# Antibody Fv design against a putative LexA family regulator

The target was a putative LexA family transcriptional regulator from unclassified Caudoviricetes.

Target sequence: MQELTQSQQIVLDAIVLLWERQGYPPTQYEIAAETKKSPQATYFTIGILHKKGYIEKHKHKARSIRVMHTNGSENE

Starting Fv, numbered sequentially along each chain: VH: QVQLVQSGAEVKKPGSSVKVSCKASGYTFSSYSIHWVRQAPGQGLEWIGYILIGYGDAEYNQNFKDKATITADESTNTAYMELSSLRSEDTAFYFCARSYIFFGYWGQGTTVTVSS VL: DIQLTQSPSSLSASVGDRVTMSCKSSQSPNEYGGIYVPIAWYQQKPGKAPKLLIYWADILASGVPSRFSGSGSGTDFTLTISSLQPEDIATYYCHQSGPQRTFGGGTKLEIK

Backbone model:
């Protein structure tokens, strides 16, 4: 996988954090609030995470993000 | 080389307390949550609760709210679970696990034995 | 609360067999409108910590042999081992990583 910038890692970590708290995927607006970034910047970064393979998402559907990068191997 | 190393086995009397440690290495401790899971002898896995390390927020399975206290010390990269008012049914293996939605890394387990 | 029921509770099979085990949830784990189910499968050998095999119901975790696969949707989930190996002797737990972080009761797998 392509490496993430710090800004991209912050958004990915926020997706996970919100899941840990609530037990279901966050919306982009919840992610934006958590990272204190605009909804537009958050949407763009989510697109990069998707392109780099760190998440899957379904456009036009709220709460459709799942994190693909897992910590299940000693090779990580 | 993510690693979670738990403290050693404990033998306790009913009514006492125990504090199990889980020392993390090989990753940024504050970026993940630590969950605790118990397994009574010959039984299945039961989720106890978790702590969001960077925030200090802990949440518990309803069955453990009056039993377990989960804390962390970021200066030593160590999570703790304290069990109070121990009873014989608290005899179990206790695991810590690092979560990134799913439990990819686990400690080796700590046996807590409660006997009169 | 979401409860997970695994069946069978124990299973005996021969090396090379295709093995299938079931996990059924009392309600859909994605009821908040998500399209992905937060179901995982863990393998636990005696005296050891569990090991993540499958996440998001059907995604193989890194380093896990390809003979393992997960499937299912809604409330019914399946773990399959396409050709059983001696090192697959373990207890298998399903888990939902939504609210309450529920584990199933386990399926103990033994070799004949």
């Amino acid at each position: 996988m392509q490496e993430l910038t710090q800004s991209q890692q912050i958004v990915l970590d926020a997706i996970v954090l919100l899941w840990e708290r609530q037990g279901y995927p966050p919306t982009q607006y919840e992610i934006a609030a958590e990272t204190k970034k605009s909804p537009q910047a958050t949407y763009f970064t989510i697109g990069i995470l998707h392109k780099k393979g760190y998440i899957e998402k379904h456009k036009h559907k709220a709460r459709s993000i799942r994190v693909m990068h897992t910590n299940g191997s000693e090779n990580e | 080389q993510v690693q979670l190393v738990q403290s050693g086995a404990e033998v306790k009397k009913p009514g006492s307390s125990v504090k199990v440690s889980c020392k993390a290495s090989g990753y940024t401790f504050s970026s993940y949550s630590i969950h605790w899971v118990r397994q009574a002898p010959g039984q299945g896995l039961e989720w106890i609760g978790y702590i969001l390390i960077g925030y200090g927020d802990a949440e518990y399975n309803q069955n453990f709210k009056d039993k377990a206290t989960i804390t962390a010390d970021e200066s030593t990269n160590t999570a703790y679970m304290e069990l109070s008012s121990l009873r014989s049914e608290d005899t179990a293996f206790y695991f810590c696990a690092r979560s990134y939605i799913f439990f990819g890394y686990w400690g080796q387990g700590t046996t807590v034995t409660v006997s009169s | 609360d979401i409860q997970l029921t695994q069946s069978p509770s124990s299973l005996s099979a021969s090396v090379g067999d295709r093995v299938t085990m079931s996990c059924k949830s009392s309600q859909s784990p994605n009821e908040y409108g998500g399209i992905y189910v937060p179901i995982a499968w863990y393998q636990q050998k005696p005296g050891k910590a569990p090991k993540l095999l499958i996440y998001w119901a059907d995604i193989l975790a890194s380093g896990v042999p390809s003979r393992f696969s997960g499937s299912g949707s809604g409330t019914d989930f399946t773990l399959t081992i396409s050709s059983l190996q001696p090192e697959d002797i373990a207890t298998y737990y399903c888990h939902q990583s939504g609210p309450q972080r529920t584990f199933g009761g386990g399926t103990k797998l033994e070799i004949k």

All structures and binding effects here were computed rather than measured.

## Heavy-chain loops and the acidic helix face

The first mutant, H:Y55W with H:G104N and L:A61E, left the Fv an equally good predicted binder, so the starting design remained the template. H:Trp55 kept the tyrosine's contact with target Leu17 but lost its hydrogen bond to Glu34 (unprefixed residues are the target's; H: and L: mark the heavy and light chains). Neither H:Asn104 nor L:Glu61 found a steady partner.

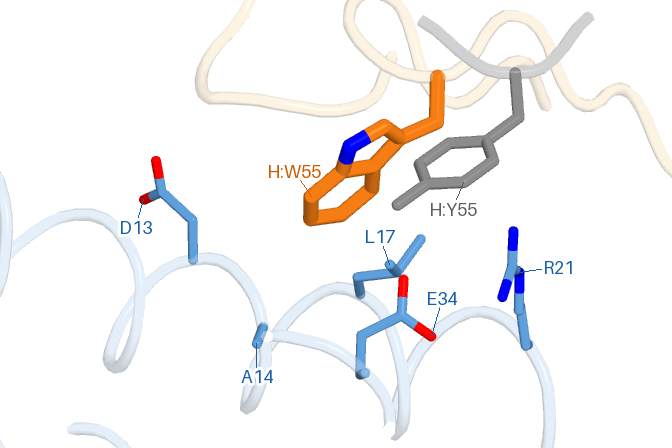
H:Y55W near Leu17, Arg21 and Glu34, with the old side chain gray, the new one orange and target residues blue. Throughout, dashed lines are the polar contacts of just the one model drawn; only those that persist from model to model count as bonds in the text.

It seemed that H:Y100F, H:Y105N and L:S62H, placed in the template, were unfavorable to predicted binding. H:Phe100 lay against Leu12, Val16, Val67 and His69 but had no hydroxyl to bond with Asp13. H:Asn105 gave up the tyrosine's hold on Asn71 and Ser73, although L:His62 reached Asn71. Either loss may have mattered.

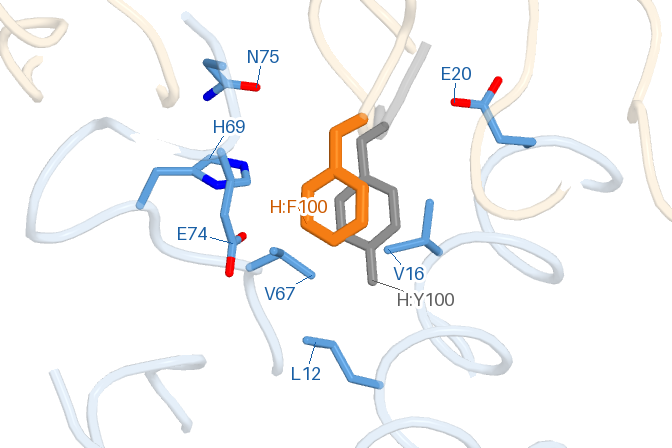
H:Y100F with Leu12, Val16, Val67 and His69.

As a variant of the template, H:Y100R with H:I101V and L:D58N was a weaker predicted binder. H:Arg100 formed salt bridges with Asp13 and Glu74. However, H:Val101, a carbon shorter than isoleucine, kept Trp19 while losing Val16 and Val67, and L:Asn58 made no lasting contact. The charge pairs possibly could not repay the thinner hydrophobic packing.

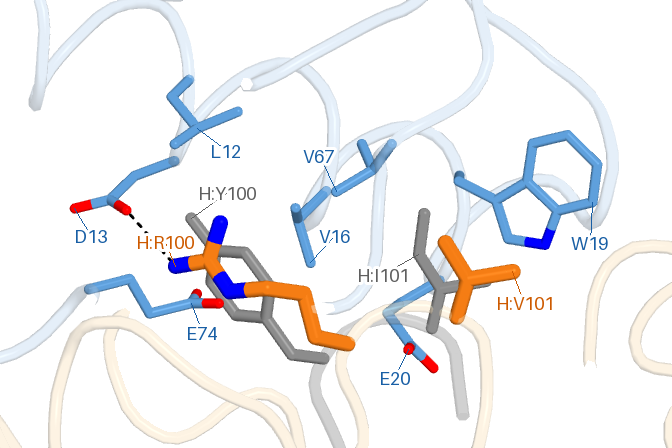
H:Y100R and H:I101V with Asp13, Val16, Trp19, Val67 and Glu74.

Against the template, the mutant with H:Y105T, L:S62H and L:R101T tied on predicted affinity and was set aside. H:Thr105 replaced the ring's contacts with a hydrogen bond to Asn71, while L:His62 had no steady partner. L:Thr101 lost the arginine's salt bridge to Glu20, and H:His35 also let go of Glu20. New hydrogen bonds from H:Arg98 and L:Tyr36 may have compensated.

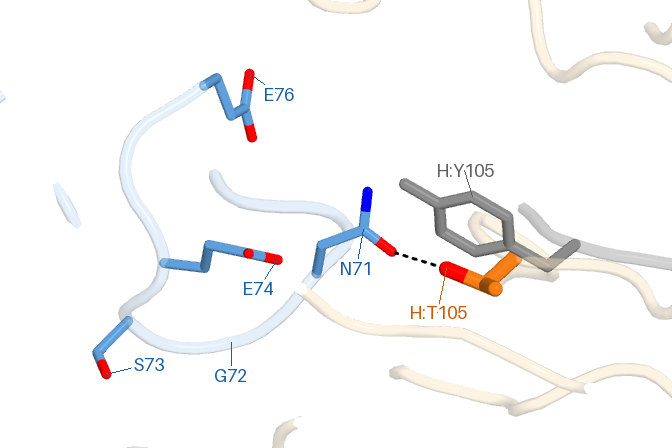
H:Y105T beside Asn71, Gly72 and Ser73.

## CDR-L1 and the hydrophobic patch under CDR-H3

After H:Y32F, L:I35L and L:Y36F, the Fv was predicted to hold the target about as tightly as the template, which stayed. L:Leu35 kept His58 but lost Lys61 and Ser64. L:Phe36 retained Ser64, Ile65 and Arg66 and added Glu56, suggesting the hydroxyl was dispensable. H:Phe32, like the tyrosine, only grazed the target.

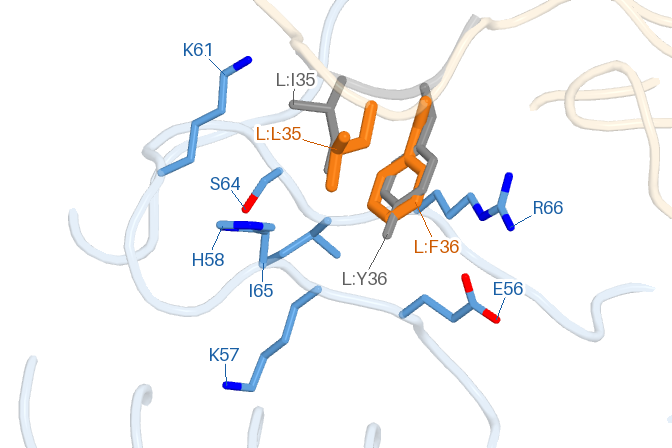
L:Y36F and L:I35L with Glu56, His58, Ser64, Ile65 and Arg66.

The changes H:S33N, H:I101K and L:G34A hurt predicted binding badly. The mutant could not be placed reliably on the target, so its contacts are unknown. In the template, H:Ser33 bonded to Glu20, H:Ile101 nestled among Val16, Trp19 and Val67, and L:Gly34 brushed Arg63. Putting a charged lysine in that greasy patch is a plausible cause, but it was not tested alone.

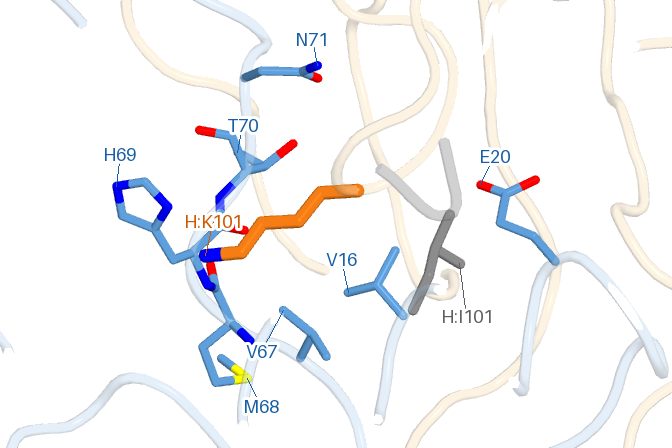
H:I101K laid onto the earlier design's pose, near Val16, Glu20 and Val67.

H:S99A, H:Y100R and L:Y36I left the Fv a weaker predicted binder. H:Ala99 could not make the serine's hydrogen bond to Glu20. H:Arg100 paired with Asp13 but lost Val67, and neighboring H:Ile101 slipped off Val16. L:Ile36 gave up Ile65 and reached Trp19 and Pro25. The losses around CDR-H3 probably outweighed these gains.

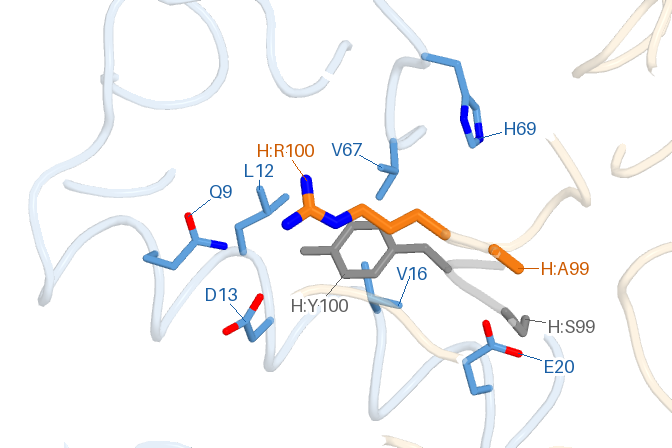
H:Y100R and H:S99A with Leu12, Asp13, Val16 and Glu20.

## Light-chain loops and CDR-H2

It seemed that L:I35W, L:A61E, L:S62R and L:S97N together favored predicted binding, and this mutant became the template. L:Trp35 met His58, Lys61 and Ser64 as isoleucine had, perhaps covering them better with its broad ring. L:Glu61 now hydrogen-bonded to Thr70, which it had not done in the first mutant. L:Arg62 only skimmed the acidic Glu74 and Glu76, and L:Asn97 preserved the backbone bond to Trp19. No single change could be credited.

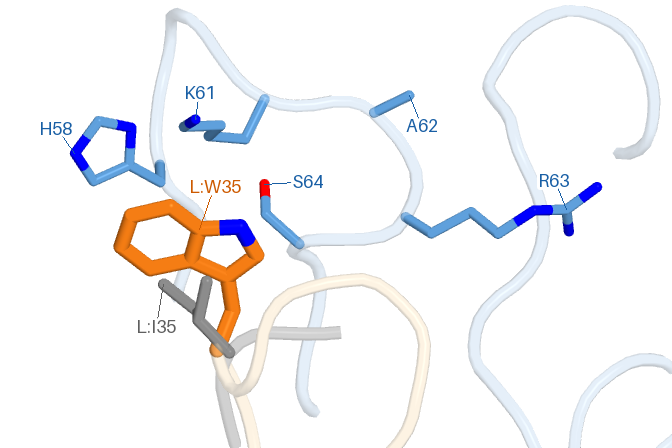
L:I35W with His58, Lys61 and Ser64.

As a variant of this template, H:S31E, H:L52P, L:Y55A and L:D58S gave a far weaker predicted binder. H:Glu31 brought negative charge close to Asp13, and H:Pro52 lost the leucine's packing against Leu17 and Arg21. L:Ala55 removed a framework ring that had rested on Met68 and Thr70 and bonded to the Met68 backbone. L:Ser58 lost only a glancing contact with Arg66. Charge repulsion and lost packing likely added up.

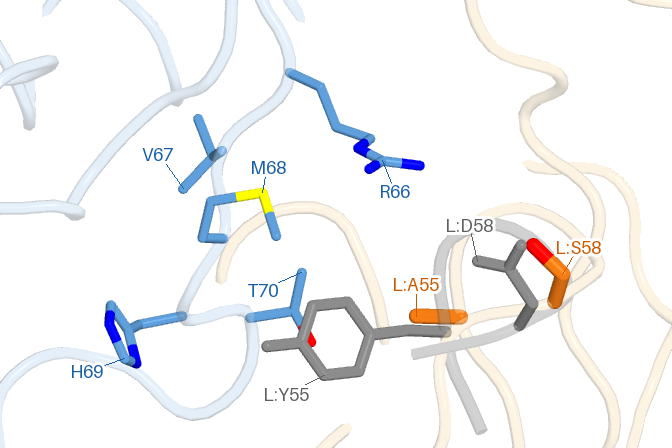
L:Y55A and L:D58S along Arg66, Met68 and Thr70.

Against the template, the mutant with H:L52I, H:Y55W and L:Y36I won on predicted affinity and replaced it. H:Ile52 added Glu20 to the leucine's contacts. H:Trp55 spread across Leu17, Leu18, Arg21 and Glu34, this time keeping the Glu34 hydrogen bond. L:Ile36 held Trp19 and Pro25, as the tyrosine by then did, and added Arg66. Fuller packing may explain the gain. H:Y55W had earlier appeared in a tie and L:Y36I in a loss, so their surroundings apparently mattered.

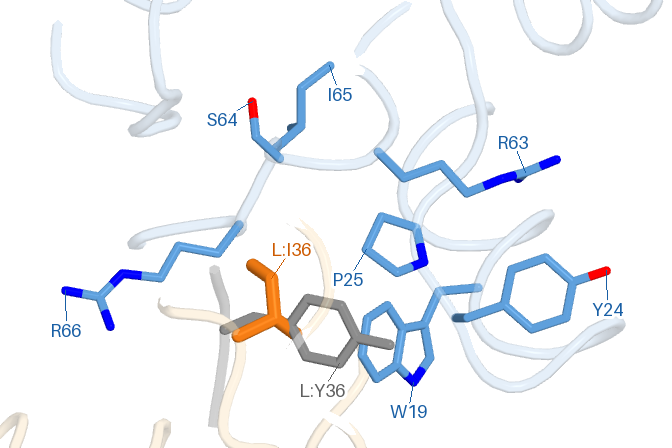
L:Y36I with Trp19, Pro25 and Arg66.

After H:I52L, H:I101V, L:I36L and L:R62Y, the Fv was predicted to hold the target far more loosely than the template. H:Leu52 made only faint contact with Leu17, Glu20 and Arg21. H:Val101 again lost Val16 and Val67, and L:Leu36 traded Trp19 for Ser64. L:Tyr62 settled against Asn71, which the arginine had merely brushed. The replacements for isoleucine were chemically conservative, so side-chain shape probably mattered.

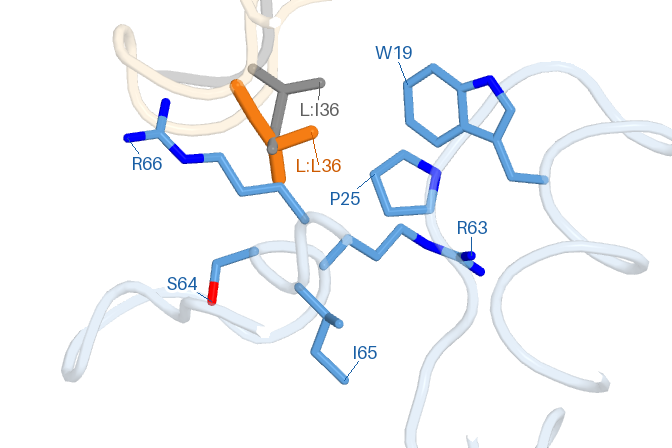
L:I36L with Trp19, Pro25, Ser64 and Arg66.

## Around Asp13, Gly23 and His69

The changes H:Y32R, H:G104N and L:G98S helped predicted binding and were carried forward as the template. H:Arg32 exchanged a bond to the Asn71 backbone for a salt bridge with Asp13, while H:Tyr100 released Asp13 and engaged His69. H:Asn104 also leaned on His69, where glycine had offered nothing. L:Ser98 turned a slight touch on Gly23 into packing and a hydrogen bond to its backbone. Any of these could have contributed.

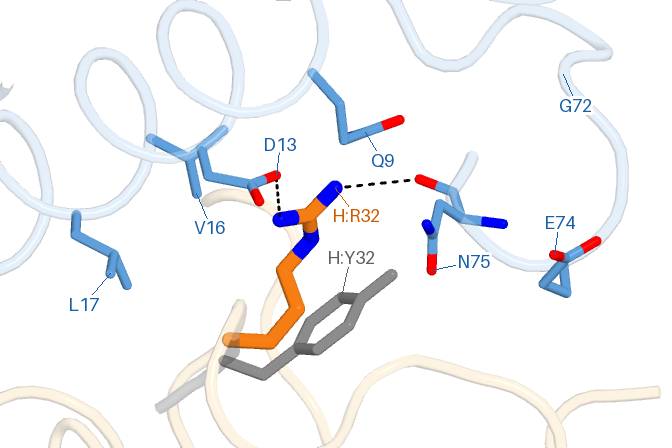
H:Y32R with Gln9, Asp13 and Leu17.

H:R32K, H:S99N and L:S98D left the Fv a weaker predicted binder. H:Lys32 kept the Asp13 salt bridge and added Glu74. H:Asn99 still bonded to Glu20, but the adjacent bond from the H:Ile101 backbone disappeared, perhaps because of crowding. L:Asp98 lost the serine's hold on Gly23. These lost bonds seemed likelier causes than the lysine.

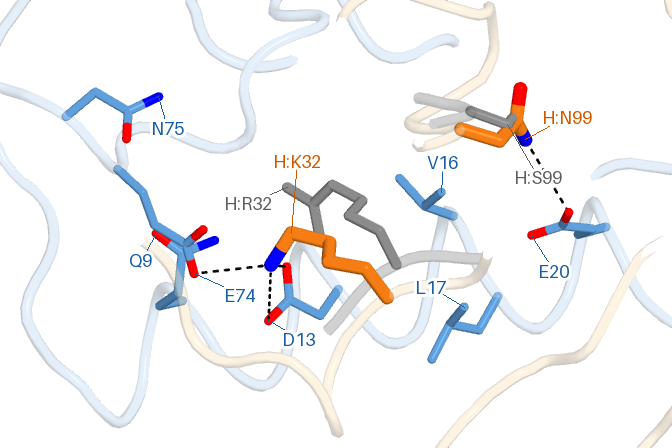
H:R32K and H:S99N with Asp13, Glu20 and Glu74.

It seemed that H:G26M, H:Y100F and L:Y32H, placed in the template, were unfavorable to predicted binding. H:Met26 stayed off the target, as glycine had. H:Phe100 gained Met68 but lost Val16, Glu76 and the backbone bond to His69. The smaller L:His32 kept Tyr24 and Arg63 but lost Pro25. The H:Arg32 salt bridge also broke, so the cost may have been spread across the interface.

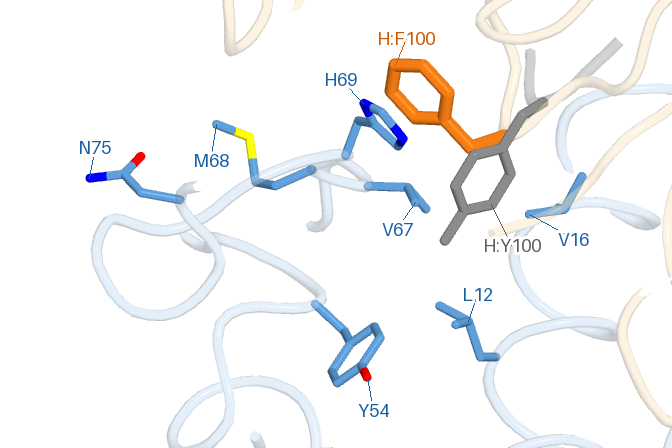
H:Y100F with Val16, Val67, Met68 and His69.

As a variant of the template, H:D57Q with H:R98L and H:N104Q was predicted to bind equally well and was not adopted. H:Gln57 still touched Arg21 without the aspartate's salt bridge, suggesting that this charge pair was not essential. H:Leu98 lost only faint contacts with Asn75 and Glu76, and H:Gln104 met His69 as asparagine had.

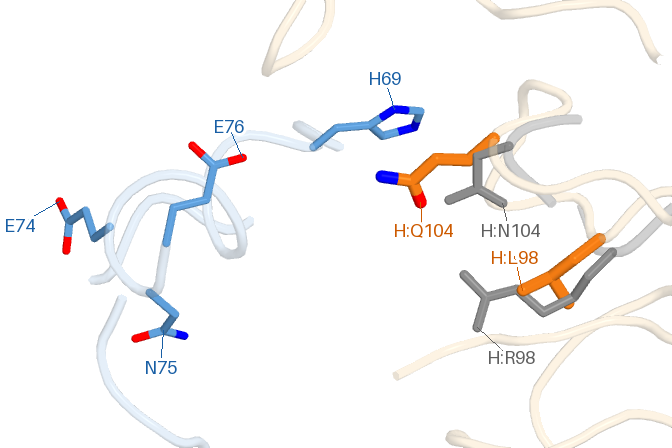
H:N104Q and H:R98L near His69, Asn75 and Glu76.

## The whole interface

The best design was the template completed by H:Y32R, H:G104N and L:G98S. It was predicted to bind far better than the start, with a confidently modelled interface.

Final sequence: VH: QVQLVQSGAEVKKPGSSVKVSCKASGYTFSSRSIHWVRQAPGQGLEWIGYIIIGWGDAEYNQNFKDKATITADESTNTAYMELSSLRSEDTAFYFCARSYIFFNYWGQGTTVTVSS VL: DIQLTQSPSSLSASVGDRVTMSCKSSQSPNEYGGWIVPIAWYQQKPGKAPKLLIYWADILERGVPSRFSGSGSGTDFTLTISSLQPEDIATYYCHQNSPQRTFGGGTKLEIK

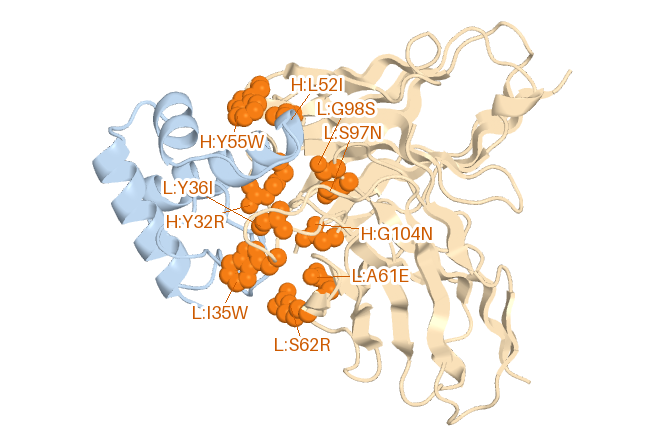
The final complex, with the target pale blue, the binder pale orange and side chains that differ from the start as orange spheres.

## What the predictions favor

Changes always came in groups, so preferences at single positions are inferences.

The predictions favor a hydrophobic core over Val16, Trp19 and Val67, built from H:Ile101 and H:Tyr100, with L:Ile36 and L:Trp56 also covering Trp19. Beside it, Glu20 suits compact hydrogen-bond donors such as H:Ser33, H:His35 and H:Ser99. The helix surface at Leu17, Leu18 and Arg21 suits the branched H:Ile52 and the broad H:Trp55.

Around the edge, they favor a positive H:Arg32 facing Asp13, a small polar L:Ser98 at Gly23, and aromatic rings from L:Tyr32 at Pro25 and L:Trp35 near His58. The target's tail, from His69 to Glu76, suits L:Tyr55, L:Glu61, L:Arg62 and an amide at H:104. The salt bridges from H:Asp57 and L:Arg101 appeared negotiable.

The changes to avoid are shortening or charging H:Ile101, replacing H:Tyr100 with phenylalanine or arginine, and altering H:Ser99. An acid facing Asp13, proline at H:52 and removal of the L:Tyr55 ring also look risky, though they were only tried together.